Q: The target is a putative GNAT family N-acetyltransferase from an unclassified Exiguobacterium.

Target sequence: MQIQEPLIQHFSQLTKLYEEYLMFYNIRKPEKEISSFIQARILRRESLVWICIDDQNDEVLGFVNVYPHFSTLTLGSVWILNDLFVKESGRGKGIGKALILKVLEEATKQEIRSVHLETHHENHAAQKLYHSLNFKLNRHFLHYDYSV

Starting minibinder: GLSDEFRDALRYLVRMYGKRYLDVLYDIFLNDDLDDDDIAKELRRRFPNAPDDFIKDVQYLVGYFREEKAKAGGGADEVDDELDALVEELKRQ

Modelled complex:
Amino acid sequence: MQIQEPLIQHFSQLTKLYEEYLMFYNIRKPEKEISSFIQARILRRESLVWICIDDQNDEVLGFVNVYPHFSTLTLGSVWILNDLFVKESGRGKGIGKALILKVLEEATKQEIRSVHLETHHENHAAQKLYHSLNFKLNRHFLHYDYSV
Amino acid sequence: GLSDEFRDALRYLVRMYGKRYLDVLYDIFLNDDLDDDDIAKELRRRFPNAPDDFIKDVQYLVGYFREEKAKAGGGADEVDDELDALVEELKRQ
């Protein structure tokens, strides 16, 4: 198993994984729309993506997507770990944890102030994983949404 | 013309592998007769240590470029001119 930034040759498989990820949330989009969105984000460095590749067959087994952001309160860069997905055939092998650890390693190298994420309040497995990796629940801010 | 998607992909390739390959890439993109094996041979002839992943990415990008020229029809020369301009821009960076 190898974790790396996606190469151009990986974009087709990555698009398929994003399609599976969206379907998990009951979101169906045309493949071209998914591909265009993802490629634009990666190629322009608006998102930072790492993929897990099976060394034996070059299969992309999972991805993590990070959106760079800023914190005015610390006058520094922060990262939003926005998406994490592991292909069904890759589950139970520690790939999700390895992808998160890669993000934390890179955040440290680049002197990123903090890594933020959200998870569903009923997703107890994800909550346990993040606790085991020393993520702490933020109790100081509320998240508000407005639909346009 | 040459799409923003292709321009961004070439910039990404240069970011990943460096700009030492730009002249050979320009020659490869303009030669419509090269198949994937020909592309690999030409890259290795000029750069014997060129990574296999780089060669694979170039083969993908040649496909994109040929689609751009096909869509352009009578504007294929403009696509080639825009490629030349982009390659020269990247060399200066």
């Amino acid at each position: 198993m190898q974790i790396q930034e996606p190469l151009i040759q990986h974009f087709s498989q990555l698009t398929k994984l994003y399609e599976e990820y969206l379907m998990f949330y009951n979101i169906r989009k045309p493949e071209k729309e998914i591909s265009s969105f993802i490629q634009a984000r990666i190629l322009r460095r608006e998102s930072l993506v790492w993929i897990c590749i099976d060394d034996q067959n070059d299969e992309v087994l999972g991805f993590v997507n990070v959106y760079p952001h800023f914190s005015t309160l610390t006058l520094g860069s922060v990262w939003i770990l926005n998406d994490l997905f592991v292909k069904e055939s890759g589950r139970g092998k520690g790939i999700g944890k390895a992808l998160i650890l890669k993000v934390l390693e890179e955040a440290t190298k680049q002197e990123i102030r903090s890594v933020h994420l959200e998870t569903h309040h009923e997703n107890h497995a994800a909550q346990k994983l993040y606790h085991s990796l020393n993520f702490k629940l933020n109790r100081h801010f509320l998240h508000y949404d407005y639909s346009v | 013309g040459l799409s923003d998607e292709f321009r961004d992909a070439l910039r990404y390739l240069v970011r990943m592998y460096g700009k030492r390959y730009l002249d050979v890439l320009y020659d490869i993109f303009l030669n419509d007769d090269l198949d994937d094996d020909d592309i690999a041979k030409e890259l290795r002839r000029r750069f014997p240590n060129a990574p296999d992943d780089f060669i694979k990415d170039v083969q993908y990008l040649v496909g994109y470029f040929r689609e751009e020229k096909a869509k352009a029809g009578g504007g294929a020369d403009e696509v080639d001119d825009e490629l030349d301009a982009l390659v020269e821009e990247l060399k200066r960076q």

A: Every structure and outcome here is computed, so any statement about binding is a prediction rather than a measurement.

Q: The first step mutates the binder's Met16 to Val, Tyr17 to Pro and Leu61 to Arg. What happens?

A: It underperforms the starting design, our template, by a wide margin in silico, with no reliable binding pose. Met16 and Tyr17 only graze target Leu7, and Leu61 has no stable contact. Proline may disrupt helix 1, though the mutations aren't separated.

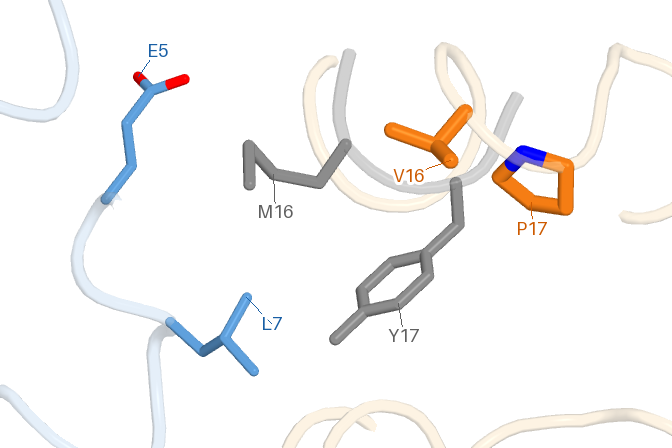
Met16 to Val and Tyr17 to Pro overlaid on the template's pose near target Glu5 and Leu7, with old side chains gray, new ones orange and target residues blue. Here and below, any dashes link polar atoms that lie close in one sampled model; some don't hold up in repeat predictions, and the text doesn't count them.

Q: What about Asp8 to Glu, Leu13 to Phe and Arg15 to Trp, all in helix 1?

A: This variant underperforms heavily and cannot be placed with confidence. In the template, Asp8 and Arg15 form salt bridges with target Arg44 and Glu5, respectively, while Leu13 rests on target Ile8. The larger side chains may crowd this face.

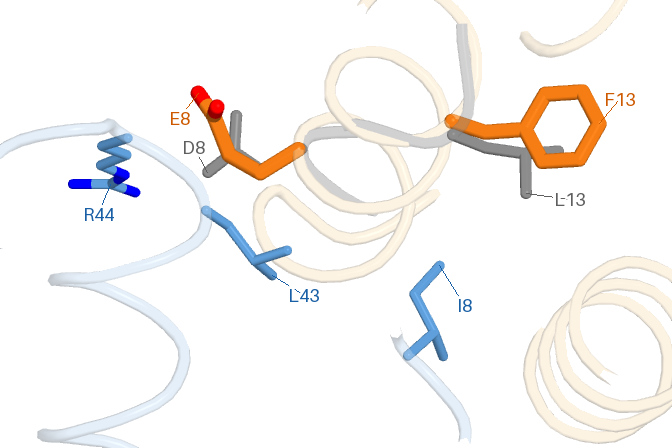
Asp8 to Glu and Leu13 to Phe on the template's pose, beside target Ile8, Leu43 and Arg44.

Q: And Asp53 to Ser with Lys56 to His, in helix 4?

A: The pair underperforms in silico. Ser53 keeps the backbone hydrogen bond to target Gln9 but loses the packing on target Leu7. His56 only brushes Gln9 and lacks lysine's salt bridge to target Asp58. The shorter side chains probably reach too little.

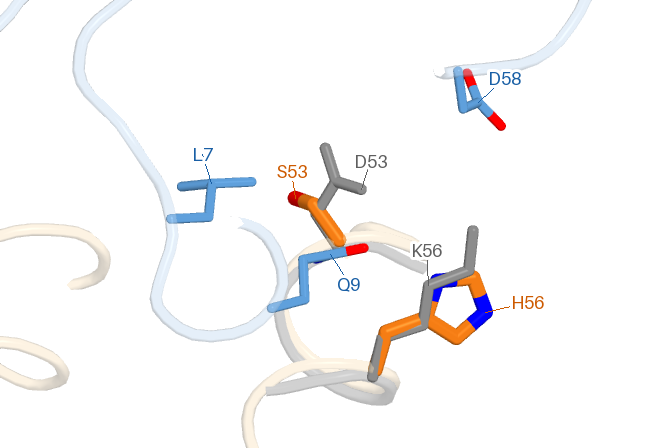
Asp53 to Ser and Lys56 to His with target Leu7, Gln9 and Asp58.

Q: How do Tyr12 to Glu and Tyr64 to Ser fare?

A: They underperform badly, leaving the pose uncertain. Tyr12 lies against target Ile8, Phe11, Ile42 and Leu43 and hydrogen-bonds to the backbone of target Pro6. A charge is likely a poor fit for that hydrophobic patch. Tyr64 has no lasting contact.

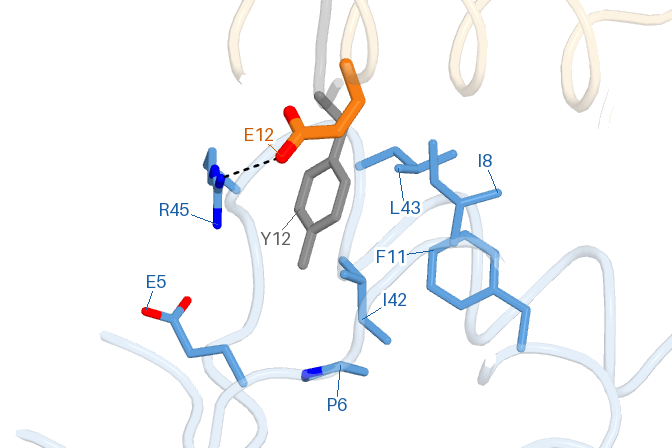
Tyr12 to Glu among target residues including Ile8, Phe11, Ile42 and Leu43.

Q: Next come Asp8 to Ser, Met16 to Glu and Tyr60 to Met.

A: Together they underperform by a lot, and no dependable pose emerges. Serine cannot form Asp8's salt bridge, glutamate brings charge near target Leu7, and the Tyr60 ring lying on target Gln9 is gone. Any of these could matter.

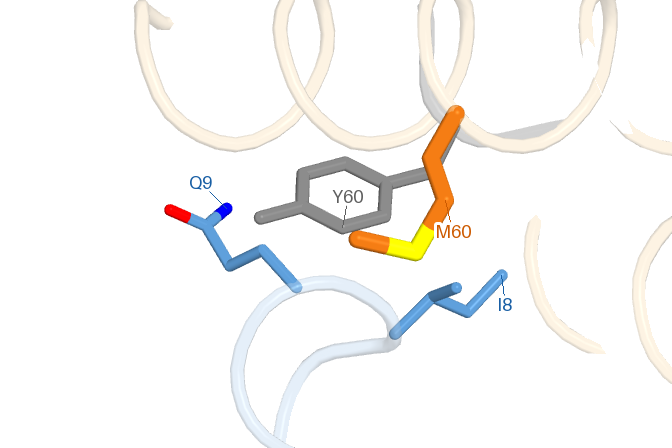
Tyr60 to Met on the template's pose, near target Ile8 and Gln9.

Q: What of Tyr17 to Leu, Tyr60 to Phe and Leu61 to Tyr?

A: The design underperforms sharply, without a credible pose. Of the original residues, only Tyr60 sits firmly on the target, at Gln9, and phenylalanine keeps its ring. The contacts don't explain so large a drop.

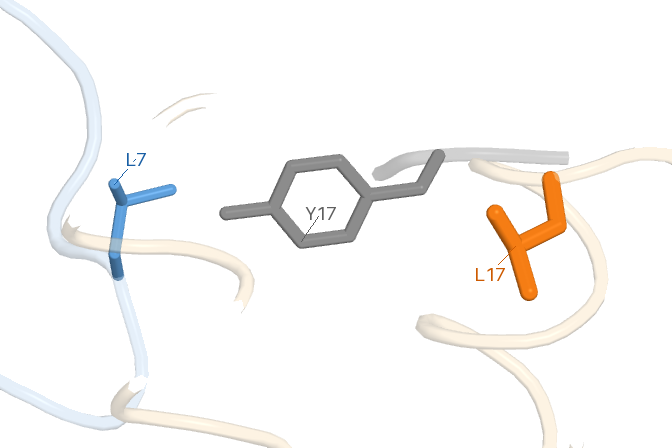
Tyr17 to Leu on the template's pose, next to target Leu7.

Q: And Tyr12 to Phe, Arg20 to Gln and Asp53 to Asn?

A: This one outperforms by a wide margin in silico and becomes the template. The pose shifts. Phe12, lacking the hydroxyl that bonded to target Pro6, packs on target Ile8, Phe11, Gln39 and Leu43. Asn53 stays on target Leu7 but loses the backbone bond to target Gln9, and position 20 remains off the interface.

Elsewhere, the binder's Met16 gains target Leu43 and Arg45, and its Arg15 settles on Leu43, no longer close to the like charge of Arg45. Binder Asp8 gives up its packing and salt bridge. Removing the hydroxyl may let helix 1 sit better on the hydrophobic patch, but no mutation is isolated.

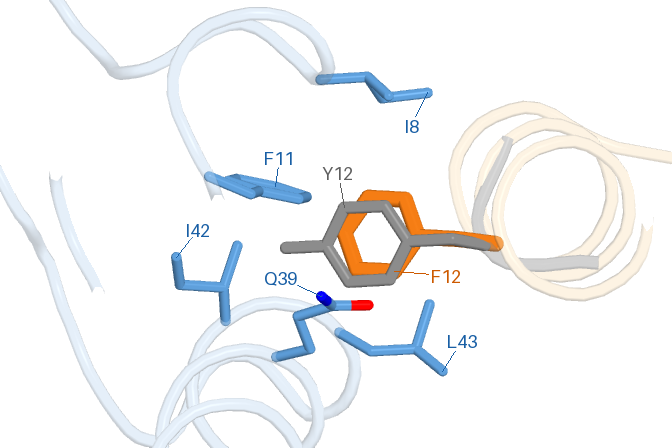
Tyr12 to Phe, with the old binder laid onto the new pose, beside target Ile8, Phe11, Gln39, Ile42 and Leu43.

Q: From there, what do Arg15 to Ile and Leu61 to Lys do?

A: They underperform severely, with no trustworthy pose. The template's Arg15 lies on target Leu43, and Leu61 now meets target Ile8. Lysine would put a charge against that nonpolar side chain, and branched isoleucine may suit the helix less well.

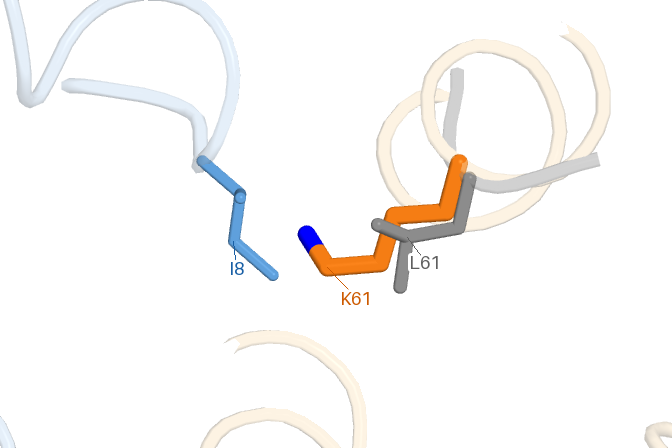
Leu61 to Lys on the template's pose, near target Ile8.

Q: How about Leu13 to Asp with Tyr60 to Trp?

A: The variant underperforms greatly and finds no convincing pose. Both original residues cover target Ile8, and Tyr60 also touches target Gln9. Aspartate probably replaces a useful hydrophobic contact with charge, while tryptophan may be too large.

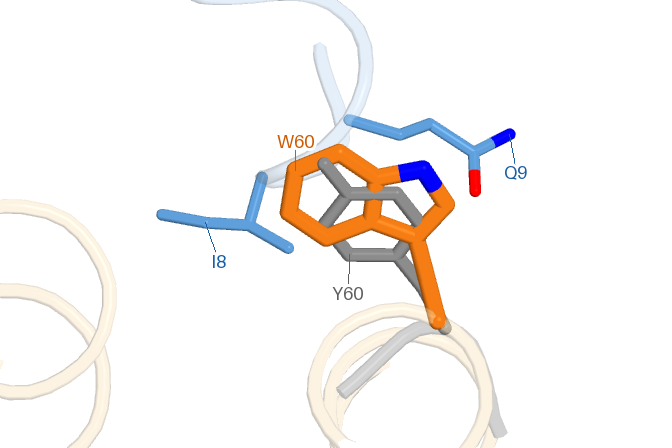
Tyr60 to Trp with target Ile8 and Gln9.

Q: And Arg15 to Gly with Met16 to Tyr?

A: The pair outperforms in silico, and both mutations enter the template. Tyr16 keeps methionine's packing on target Leu43 and Arg45 and its backbone hydrogen bond to Arg45, and adds target Ile42. The binder's Phe12 also reaches Ile42, while Gly15 only skims Leu43. Fuller coverage of the hydrophobic patch is a plausible cause, with glycine perhaps making room.

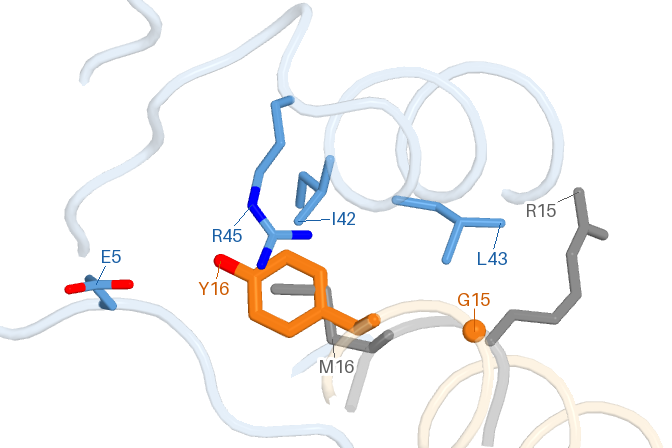
Met16 to Tyr and Arg15 to Gly with target Glu5, Ile42, Leu43 and Arg45.

Q: What follows from Phe12 to Tyr, Tyr16 to His and Tyr60 to Leu?

A: It underperforms by far, and the pose shifts. Tyr12 bonds to the backbone of target Pro6 again and leaves target Ile8 and Gln39. His16 abandons target Ile42, Leu43 and Arg45 for Leu7, while Leu60 keeps tyrosine's partners. The binder's Asp8 regains its salt bridge, but its Asp57 loses a hydrogen bond to the target's Ile8 backbone. This resembles the starting arrangement, suggesting that the hydroxyl at position 12 favors that pose.

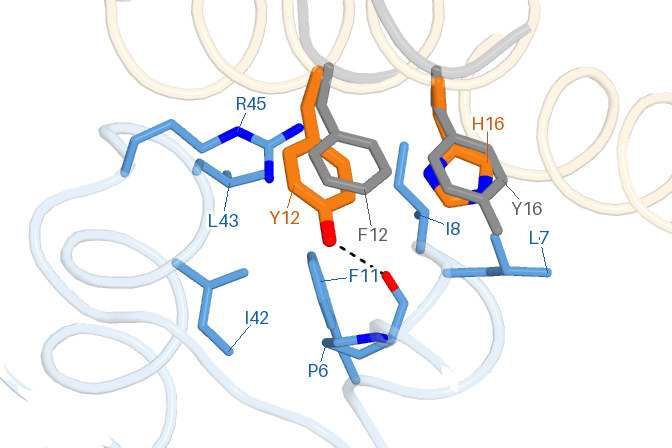
Phe12 to Tyr and Tyr16 to His, with the old binder laid onto the new pose, near target residues including Pro6, Leu7, Ile42 and Leu43.

Q: Consider Ala9 to Gln, Leu13 to Phe and Asp57 to Leu.

A: That combination underperforms steeply, and its placement is unreliable. All these positions face target Ile8, where extra bulk may not fit. Asp57 also packs on target Leu7, and leucine's side chain cannot replace its hydrogen bond to the Ile8 backbone.

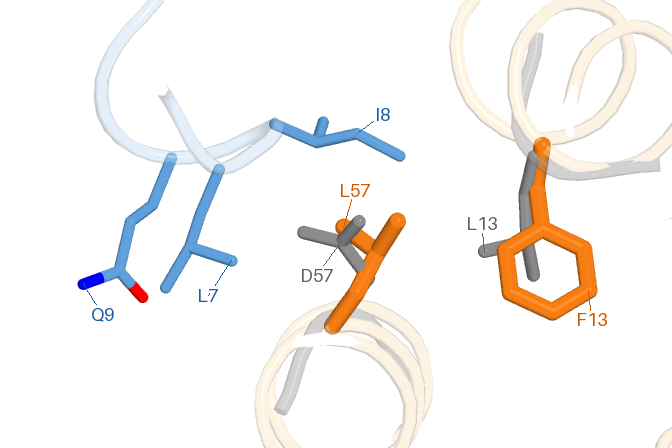
Asp57 to Leu and Leu13 to Phe on the template's pose, beside target Leu7, Ile8 and Gln9.

Q: What about Ala9 to Val and Gly15 to Tyr?

A: They underperform by a large margin. Val9 and Tyr15 turn glancing contacts into packing on target Ile8 and Leu43, respectively, but the binder's Phe12 loses target Ile42. The added bulk may hold helix 1 away from the patch.

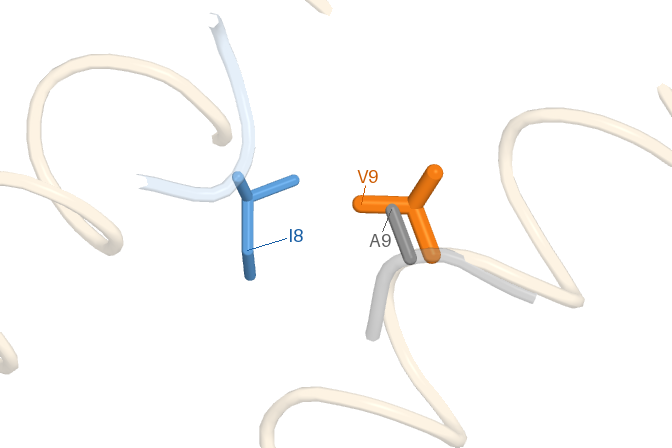
Ala9 to Val next to target Ile8.

Q: And Asp57 to Trp with Tyr60 to His?

A: This underperforms drastically, yielding no clear pose. Tryptophan puts a large ring where a small carboxylate bonds to the backbone of target Ile8. Histidine offers Ile8 and target Gln9 a smaller, more polar ring than tyrosine. Either could be responsible.

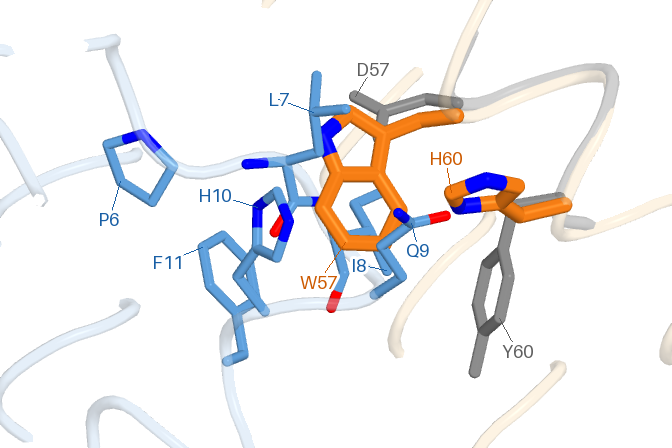
Asp57 to Trp and Tyr60 to His on the template's pose, along target Pro6 through Phe11.

Q: How do Phe65 to Leu and Asp84 to Val compare?

A: They roughly match the template in silico and are not kept. Neither position, in helices 4 and 5, holds a contact with the target before or after, which fits the lack of change.

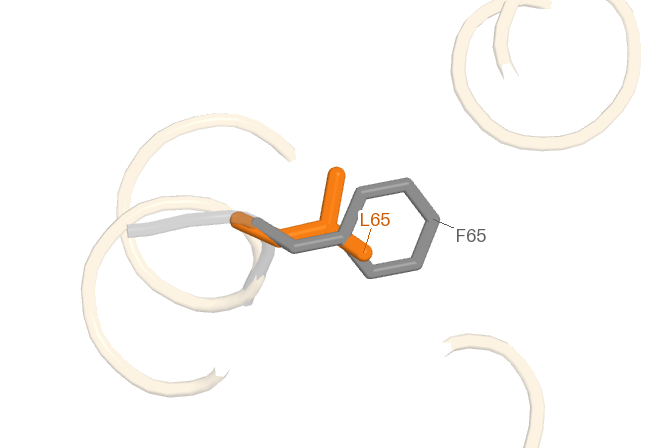
Phe65 to Leu, with no target residue near enough to draw.

Q: What happens with Tyr16 to Met and Asp57 to Glu?

A: The result underperforms considerably. Glu57 preserves aspartate's packing on target Leu7 and Ile8 and the bond to the Ile8 backbone. Met16, however, only grazes target Ile42 and Leu43 and loses target Arg45. That points toward the missing ring, although the longer glutamate may also cost something.

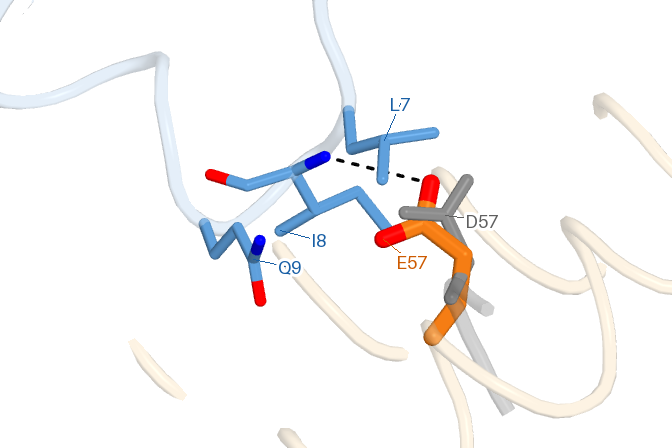
Asp57 to Glu with target Leu7, Ile8 and Gln9.

Q: And Gly15 to Ala, Asn53 to Met and Asp57 to Glu?

A: The trio underperforms by a long way, with no pose to rely on. Gly15 sits just off target Leu43, and Asn53 and Asp57 both rest on target Leu7. Each replacement is larger, so crowding is possible, but the contacts don't identify a cause.

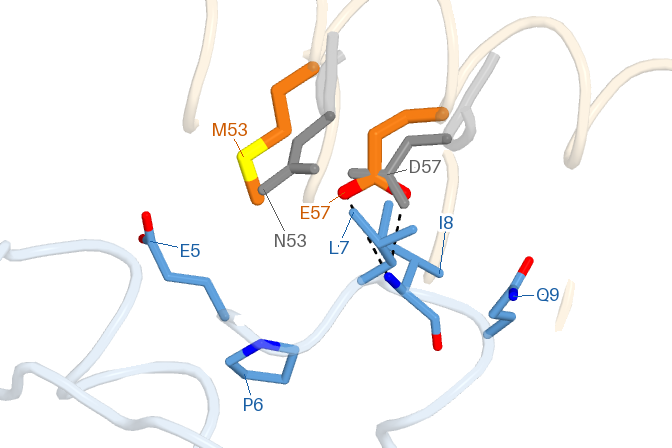
Asp57 to Glu and Asn53 to Met along target Glu5 through Gln9.

Q: What about Phe12 to Leu, Asp57 to Leu and Leu61 to Tyr?

A: These underperform strongly, and the pose is unresolved. Leucine likely covers less of the patch that Phe12 spans, and at position 57 it removes the carboxylate that bonds to the target's backbone. Tyr61 adds bulk where leucine only brushes target Ile8.

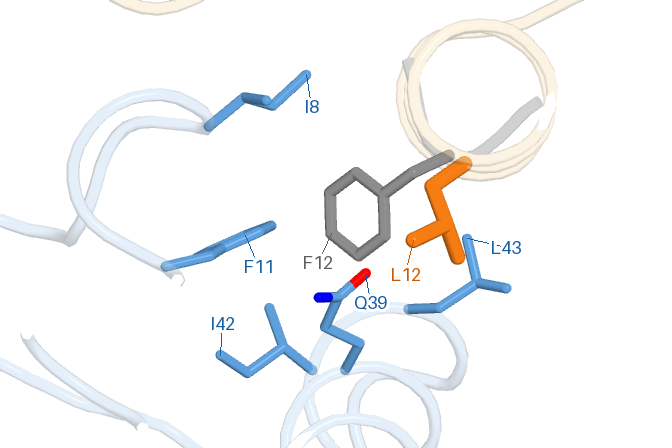
Phe12 to Leu on the template's pose, among target Ile8, Phe11, Gln39, Ile42 and Leu43.

Q: Which design comes out best overall?

A: The one carrying Tyr12 to Phe, Arg15 to Gly, Met16 to Tyr, Arg20 to Gln and Asp53 to Asn. It far outperforms the start in silico, with a confidently predicted interface.

Final sequence: GLSDEFRDALRFLVGYYGKQYLDVLYDIFLNDDLDDDDIAKELRRRFPNAPDNFIKDVQYLVGYFREEKAKAGGGADEVDDELDALVEELKRQ

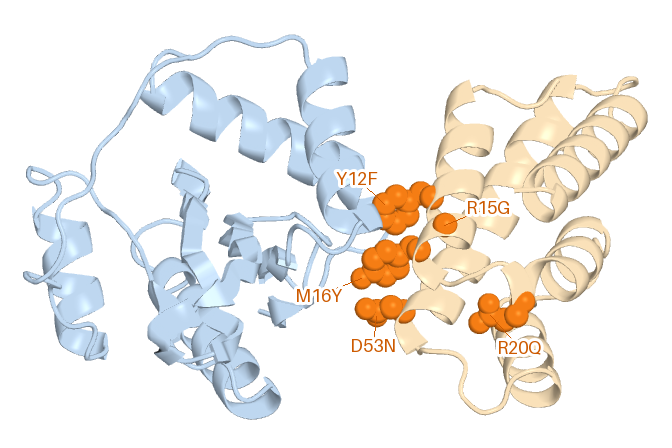
The whole final complex, with the target pale blue, the binder pale orange and side chains that differ from the start as orange spheres.

Q: What does this target want from a binder?

A: The predictions favor aromatic rings on helix 1 covering the target's hydrophobic helical patch. Phe12, without a hydroxyl, spans target Ile8, Phe11, Gln39, Ile42 and Leu43. Tyr16 covers target Ile42, Leu43 and Arg45, and bonds to Arg45 through the backbone. Beside them, the favored design has nonpolar Leu13 on target Ile8 and small residues at positions 9 and 15.

On helix 4, the predictions favor Asn53 and Lys56 against the target's loop residue Leu7, a short carboxylate at position 57 bonding to the target's Ile8 backbone, and Tyr60 over target Ile8 and Gln9.

They disfavor new charges against the hydrophobic patch, extra bulk around target Ile8, and loss of the rings at binder positions 12 and 16. Because the mutations always come in groups, each single-position preference remains an inference.